User: The target is a putative phage-associated repressor from Mammaliicoccus, possibly just one domain of it.

Target sequence: MVSENKLSEQISLLRTKNGWTQQKLADELQVSKQSISYWETGRKAPKMKKIEEMAKLFNVSVSYILDGKSNSTYNSTAETIAAHLDGELTEDELQKVLEYVDFIKHQSK

Starting nanobody, numbered sequentially: QVQLQESGGGLVQPGGSLRLSCAASGSISSLNLMGWYRQPPGKQREWVATIFRSGNLAYADSVKGRFAISRDNAKNTVYLQMNDLKPEDTAVYYCNAQKGTDESWGQGTQVTVSS

A model of the two together, with the target as the first chain:
């Protein structure tokens, strides 16, 4: 198991650690409260741009948001590829894309 | 919305232990998370611990290693085992649950750590 927490759980954790409601986080990111709820339930993943915004907002790395580890094995290439995928991904789908890109890159080394 | 009721608070000496319970009015297995917060005297409410639907746990740094959150889905109850209590743990402890956009809070239970 590579990660202790899922993306959805990391979003909830960072929000609650800051004492914020879902509405407060929604206001900071200029999205709806329902979007926050979808992200925190894993029904939909935020776009990579919003993940980058959360990283700045909470003063953490993108890797920490994605899987809860500051020294994640994910790299900028995987994040860039994921950002170009069309449509809305579920949390599981985004995680698989990031893991697969990382696996391919490290396998070819 | 689920209704939450905390119990188990009280007066305890430093180094002591307490177990808080949070009984829910309905099934907790469908909630996205449940957690504990505390409000020390004269301070803002602060996060303590969370248990996610997946079973994953998270703790505030100040309680890590001393507190343990757990749940019993059959009893619709979440627990906070508090060990090695310190005067700074004195607070009203609140149970919280989130399902979608719905957030529920209990009424709170007082924990006082004093010699």
């Amino acid at each position: 198991m590579v990660s202790e927490n899922k993306l959805s759980e990391q979003i909830s954790l960072l929000r609650t650690k800051n004492g914020w409601t879902q509405q407060k986080l929604a206001d900071e990111l200029q999205v709806s409260k329902q979007s926050i709820s979808y992200w925190e339930t894993g029904r939909k993943a935020p776009k990579m741009k919003k993940i980058e915004e959360m990283a700045k907002l909470f003063n953490v790395s993108v890797s920490y948001i994605l899987d809860g580890k500051s020294n994640s094995t994910y790299n900028s290439t995987a994040e860039t590829i994921a950002a170009h995928l069309d449509g809305e991904l579920t949390e599981d789908e985004l995680q698989k894309v990031l893991e697969y890109v990382d696996f391919i890159k490290h396998q070819s080394k | 919305q689920v209704q939450l009721q905390e119990s188990g608070g009280g007066l305890v000496q430093p180094g002591g232990s307490l177990r808080l319970s949070c009984a829910a009015s309905g099934s907790i297995s469908s909630l996205n998370l449940m957690g504990w917060y505390r409000q020390p005297p004269g301070k803002q409410r602060e996060w303590v611990a969370t248990i996610f639907r997946s079973g994953n746990l998270a703790y505030a740094d100040s309680v890590k290693g001393r507190f343990a959150i757990s749940r019993d889905n059959a009893k619709n109850t979440v627990y906070l085992q508090m060990n090695d209590l310190k005067p700074e743990d004195t607070a009203v402890y609140y149970c919280n649950a989130q399902k979608g956009t719905d957030e529920s809070w209990g009424q709170g239970t007082q924990v006082t750590v004093s010699s």

Every structure and outcome here reflects a computer's prediction of the interface rather than an experiment.

What does L33→I do in the nanobody's CDR1?

Reply: The modelled interface deteriorates. L33 only grazes the target's S12, and with isoleucine the nanobody has no reliable placement. So faint a contact does not explain the loss, and the starting design remains the running best.

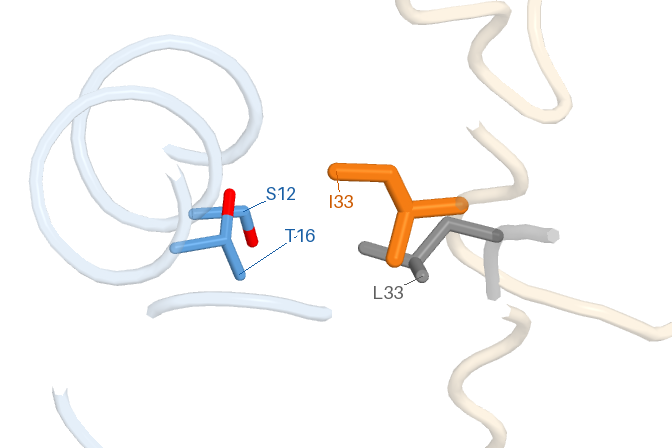
L33→I near target S12 and T16, with the old side chain gray, the new one orange and target residues blue. The close-ups each come from a single predicted structure, whose polar contacts are dashed; the discussion ignores those that don't recur across predictions.

User: What about Q98→G in CDR3?

Reply: It comes out far behind in the prediction. Q98 hydrogen-bonds to the target's Q22, whereas the glycine variant finds no convincing pose. Removing the side chain gives up that bond and may also loosen the loop.

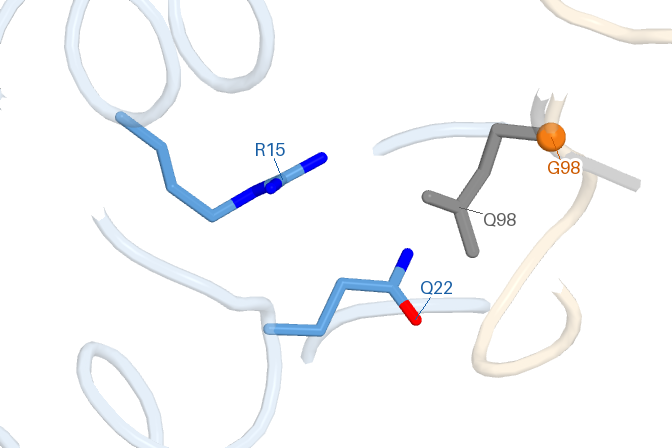
Q98→G laid onto the earlier design's pose, with target R15 and Q22.

User: And F52→Y/N56→M in CDR2?

Reply: The pair scores below the running best. F52 rests against the target's helical E9 and S12, while N56 hydrogen-bonds to E9 and the backbone of E4. The variant's placement is uncertain. Methionine cannot replace those polar bonds, though either substitution could be responsible.

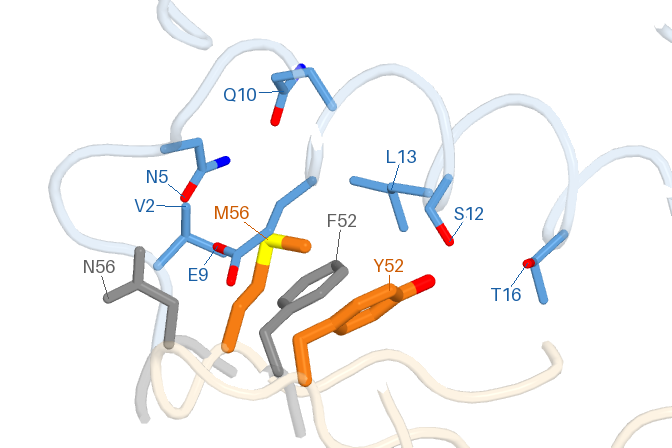
F52→Y/N56→M, with target residues including N5, E9, S12 and L13.

User: How does N32→H in CDR1 fare?

Reply: The modelled interface improves. N32 scarcely reaches the target's T41, but histidine packs against it, its flat ring probably offering more surface to that helix. H32 is carried forward in the new running best.

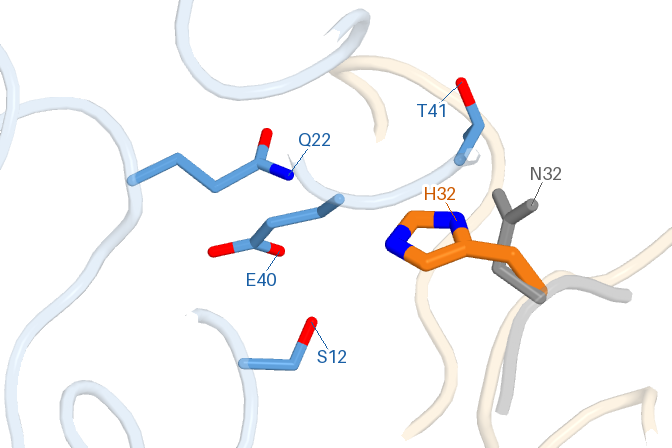
N32→H among target S12, Q22, E40 and T41.

User: What happens with H32→A/Q98→E?

Reply: The predicted effect is negative, so H32 and Q98 stay. Alanine loses the packing on the target's T41. E98 trades glutamine's contact with Q22 for a salt bridge to the target's R15, but also sits near the like-charged E40. The lost packing, the repulsion or both could account for the drop.

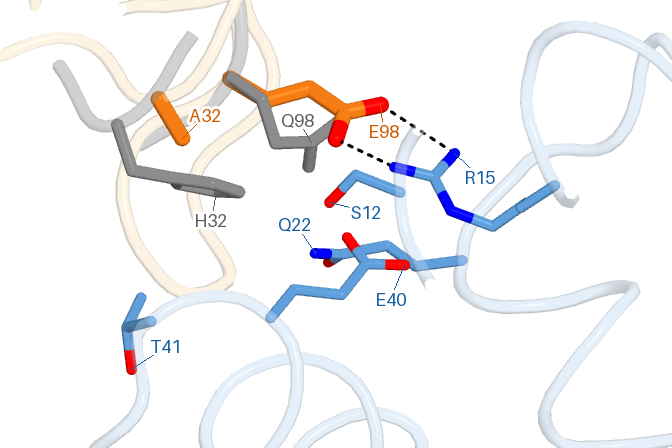
H32→A/Q98→E, with target R15, Q22, E40 and T41.

User: What about T101→H in CDR3?

Reply: It is predicted to diminish binding sharply. T101 lies against the target's K33 and hydrogen-bonds to it through its own backbone. With histidine, no dependable pose emerges, which suggests the ring suits this spot less well than compact threonine.

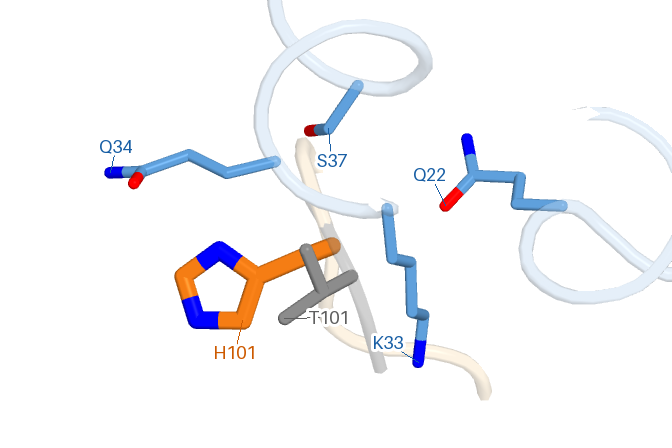
T101→H beside target K33, Q34 and S37.

User: And K99→T/T101→D in the same loop?

Reply: This scores far below the running best. K99 has no lasting target contact, but T101 holds the target's K33, and the variant cannot be placed with confidence. Aspartate might seem a natural partner for lysine, yet any attraction fails to rescue this pair.

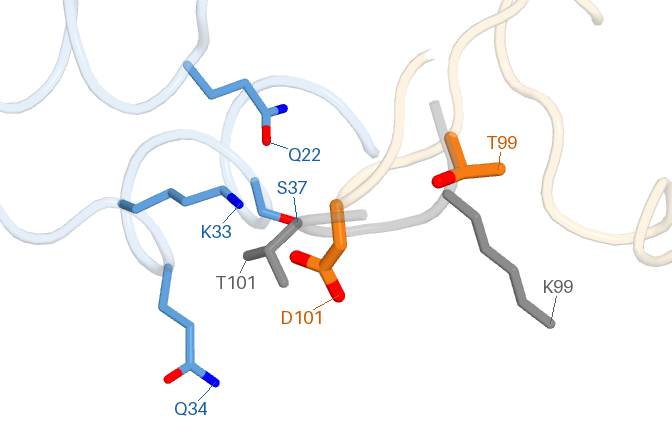
K99→T/T101→D, with target Q22, K33, Q34 and S37.

User: What does A58→K/Q98→E do, across CDR2 and CDR3?

Reply: It comes out ahead in the prediction, and both substitutions enter the running best. K58 keeps alanine's packing on the target's L13 and reaches far enough to hydrogen-bond to N5 in a loop. E98 again swaps Q22 for the R15 salt bridge, with E40 close by, while the binder's N56 stops packing on E9. Since E98 also appears in a losing pair, its own contribution is unresolved.

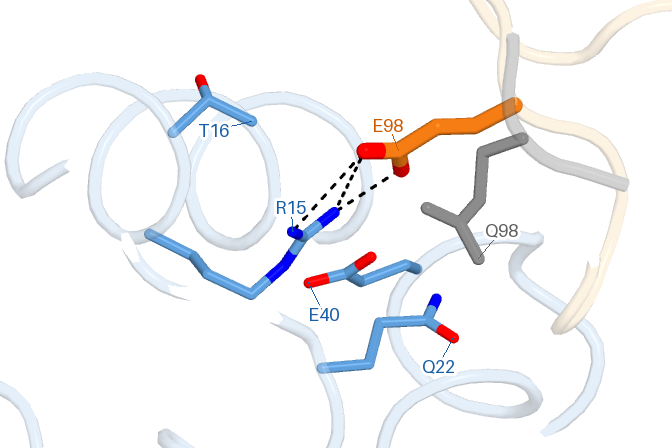
Q98→E, with target R15, T16, Q22 and E40.

User: How about S54→H in CDR2 with G100→H in CDR3?

Reply: The modelled interface deteriorates severely. S54 hydrogen-bonds to the target's E9, and G100's backbone to Q22. With rings replacing both small residues, the pose becomes unreliable, possibly through crowding at either site.

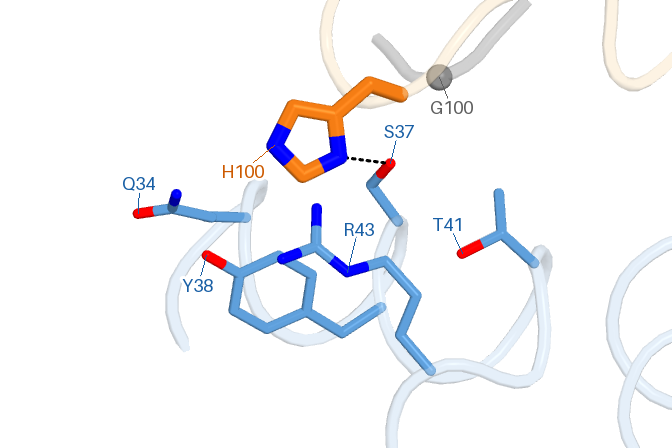
G100→H near target Q34, S37, Y38, T41 and R43.

User: What does S54→A do alone?

Reply: The predicted effect is strongly negative. Alanine merely brushes the target's E9, where serine donates a hydrogen bond. The two differ only by a hydroxyl, so that bond to the carboxylate looks important.

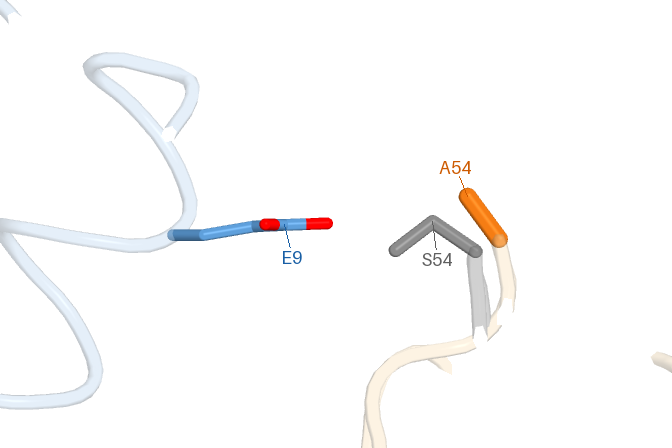
S54→A beside target E9.

User: And F52→Y by itself?

Reply: It scores below the running best. Tyrosine retains phenylalanine's packing on the target's E9 and S12 and adds hydrogen bonds to the backbone of E9 and L13. These contacts do not explain the decline, though burying a hydroxyl may cost more than its bonds repay.

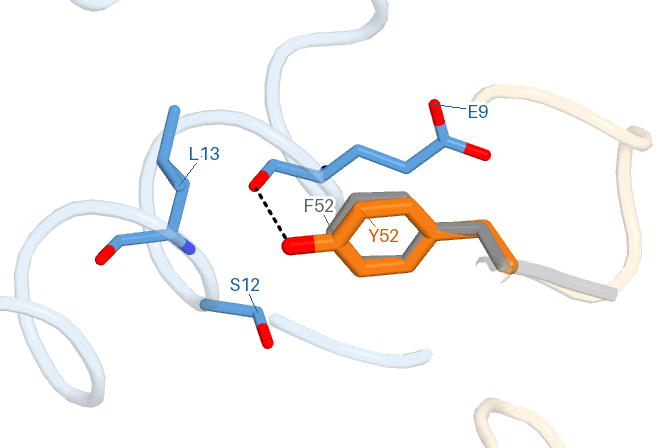
F52→Y against target E9, S12 and L13.

User: What about G100→N/T101→W in CDR3?

Reply: The pair falls far behind in the prediction. In the running best, these positions make backbone hydrogen bonds to the target's Q22 and K33, and T101 nestles against K33 and Q34. The variant has no trustworthy pose, perhaps because larger side chains keep the loop from approaching so closely.

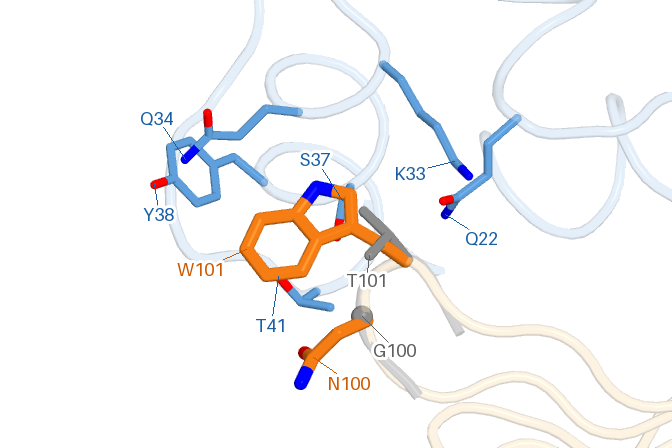
G100→N/T101→W, with target residues including Q22, K33, Q34 and S37.

User: How does L33→Q/G100→L fare?

Reply: It is predicted to diminish binding greatly. The design goes from a light touch of L33 on the target's S12, and G100's backbone bond to Q22, to no settled placement. Leucine may not fit where glycine does, but L33 is sensitive too, so the cause stays open.

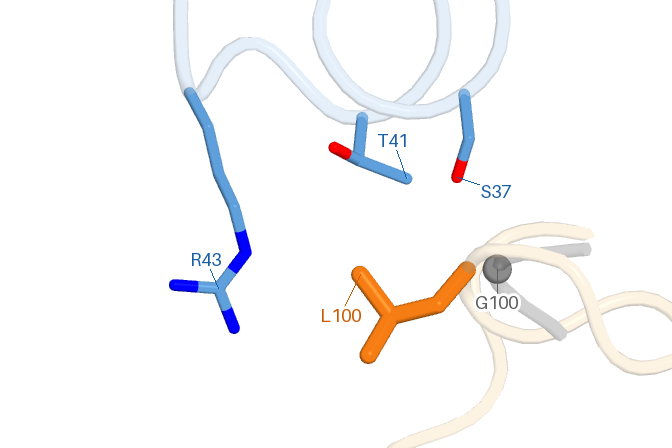
G100→L near target S37, T41 and R43.

User: And F52→K/G100→L?

Reply: This scores far below the running best, with no credible pose. It removes the aromatic ring lying on the target's E9 and S12, along with the glycine bonded to Q22. Every variant replacing G100 loses heavily, although each carries another substitution as well.

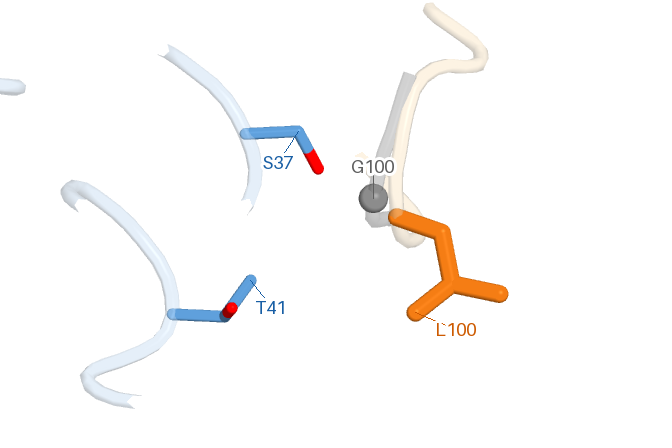
G100→L laid onto the earlier design's pose, with target S37 and T41.

User: What does S54→L do in CDR2?

Reply: The modelled interface deteriorates markedly. Leucine cannot make serine's hydrogen bond to the target's E9, and the placement becomes doubtful. Together with alanine and histidine, this suggests that the position needs a small hydrogen-bond donor.

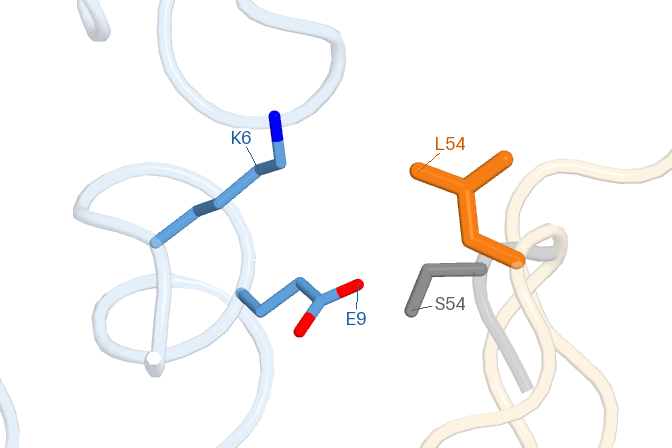
S54→L near target K6 and E9.

User: What about F52→W/N56→H?

Reply: The pair is predicted to boost binding and joins the running best. Where phenylalanine packs on the target's E9 and S12, W52 spans N5, E9 and L13 and hydrogen-bonds to S12. H56 keeps asparagine's bond to E9, adds one to the backbone of E4, and packs on N5 and E9. The binder's K58 now rests against N5 instead of hydrogen-bonding to it. Rings with NH donors plausibly suit this partly polar surface, but neither substitution can take sole credit.

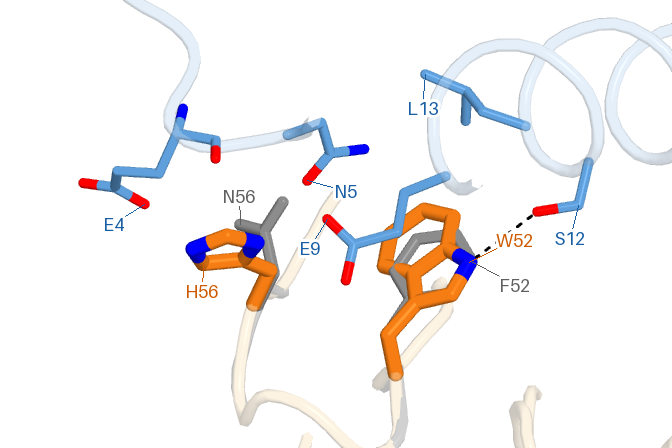
F52→W/N56→H, with target E4, N5, E9, S12 and L13.

User: And K58→R in CDR2?

Reply: The prediction is essentially unchanged, so K58 stays. Lysine packs on the target's S3, N5 and L13. Arginine keeps the N5 and L13 packing, loses S3 and gains a hydrogen bond to N5, apparently an even trade.

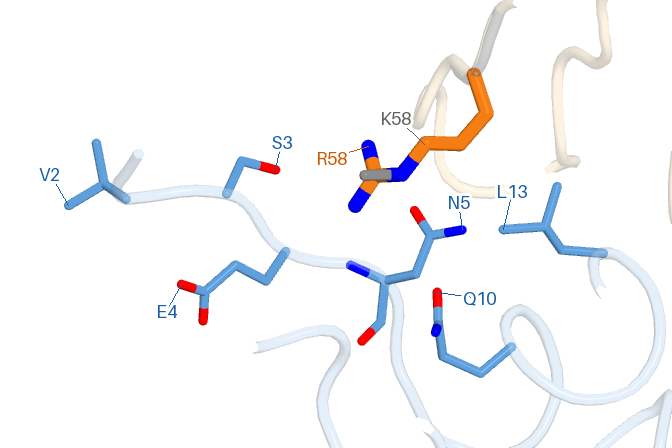
K58→R, with target residues including S3, N5 and L13.

User: Which design is best overall, and what does this target want?

Reply: The best carries N32→H/F52→W/N56→H/A58→K/Q98→E. It scores far above the starting nanobody, with a confidently predicted interface.

Final sequence: QVQLQESGGGLVQPGGSLRLSCAASGSISSLHLMGWYRQPPGKQREWVATIWRSGHLKYADSVKGRFAISRDNAKNTVYLQMNDLKPEDTAVYYCNAEKGTDESWGQGTQVTVSS

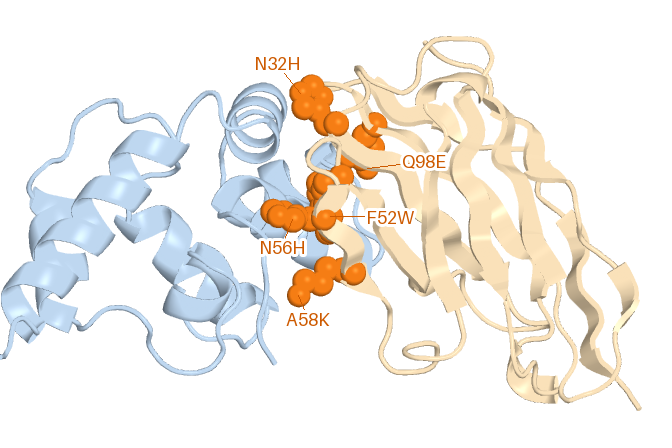
The final complex, with the target pale blue, the binder pale orange and side chains that differ from the start as orange spheres.

The predictions favor a CDR2 that covers the target's E9, S12 and L13 and the nearby loop at E4 and N5. That means serine at binder position 54 to bond with E9, the hydrogen-bonding rings of W52 and H56 together, and a long lysine or arginine at 58. Framework W47, never varied, packs on the target's L13 and K17.

Elsewhere, they favor the binder's H32 against T41 and a compact CDR3, with G100's backbone bonding to Q22 and S37, and T101 resting on K33. Position 98 appears to need a polar side chain, either glutamine reaching Q22 or, alongside K58, glutamate pairing with R15 despite nearby E40.

They disfavor losing the hydroxyl at binder position 54, tyrosine at 52, isoleucine at 33, glycine at 98 and histidine at 101. Larger residues at 100 also look risky, though that evidence comes only from paired substitutions.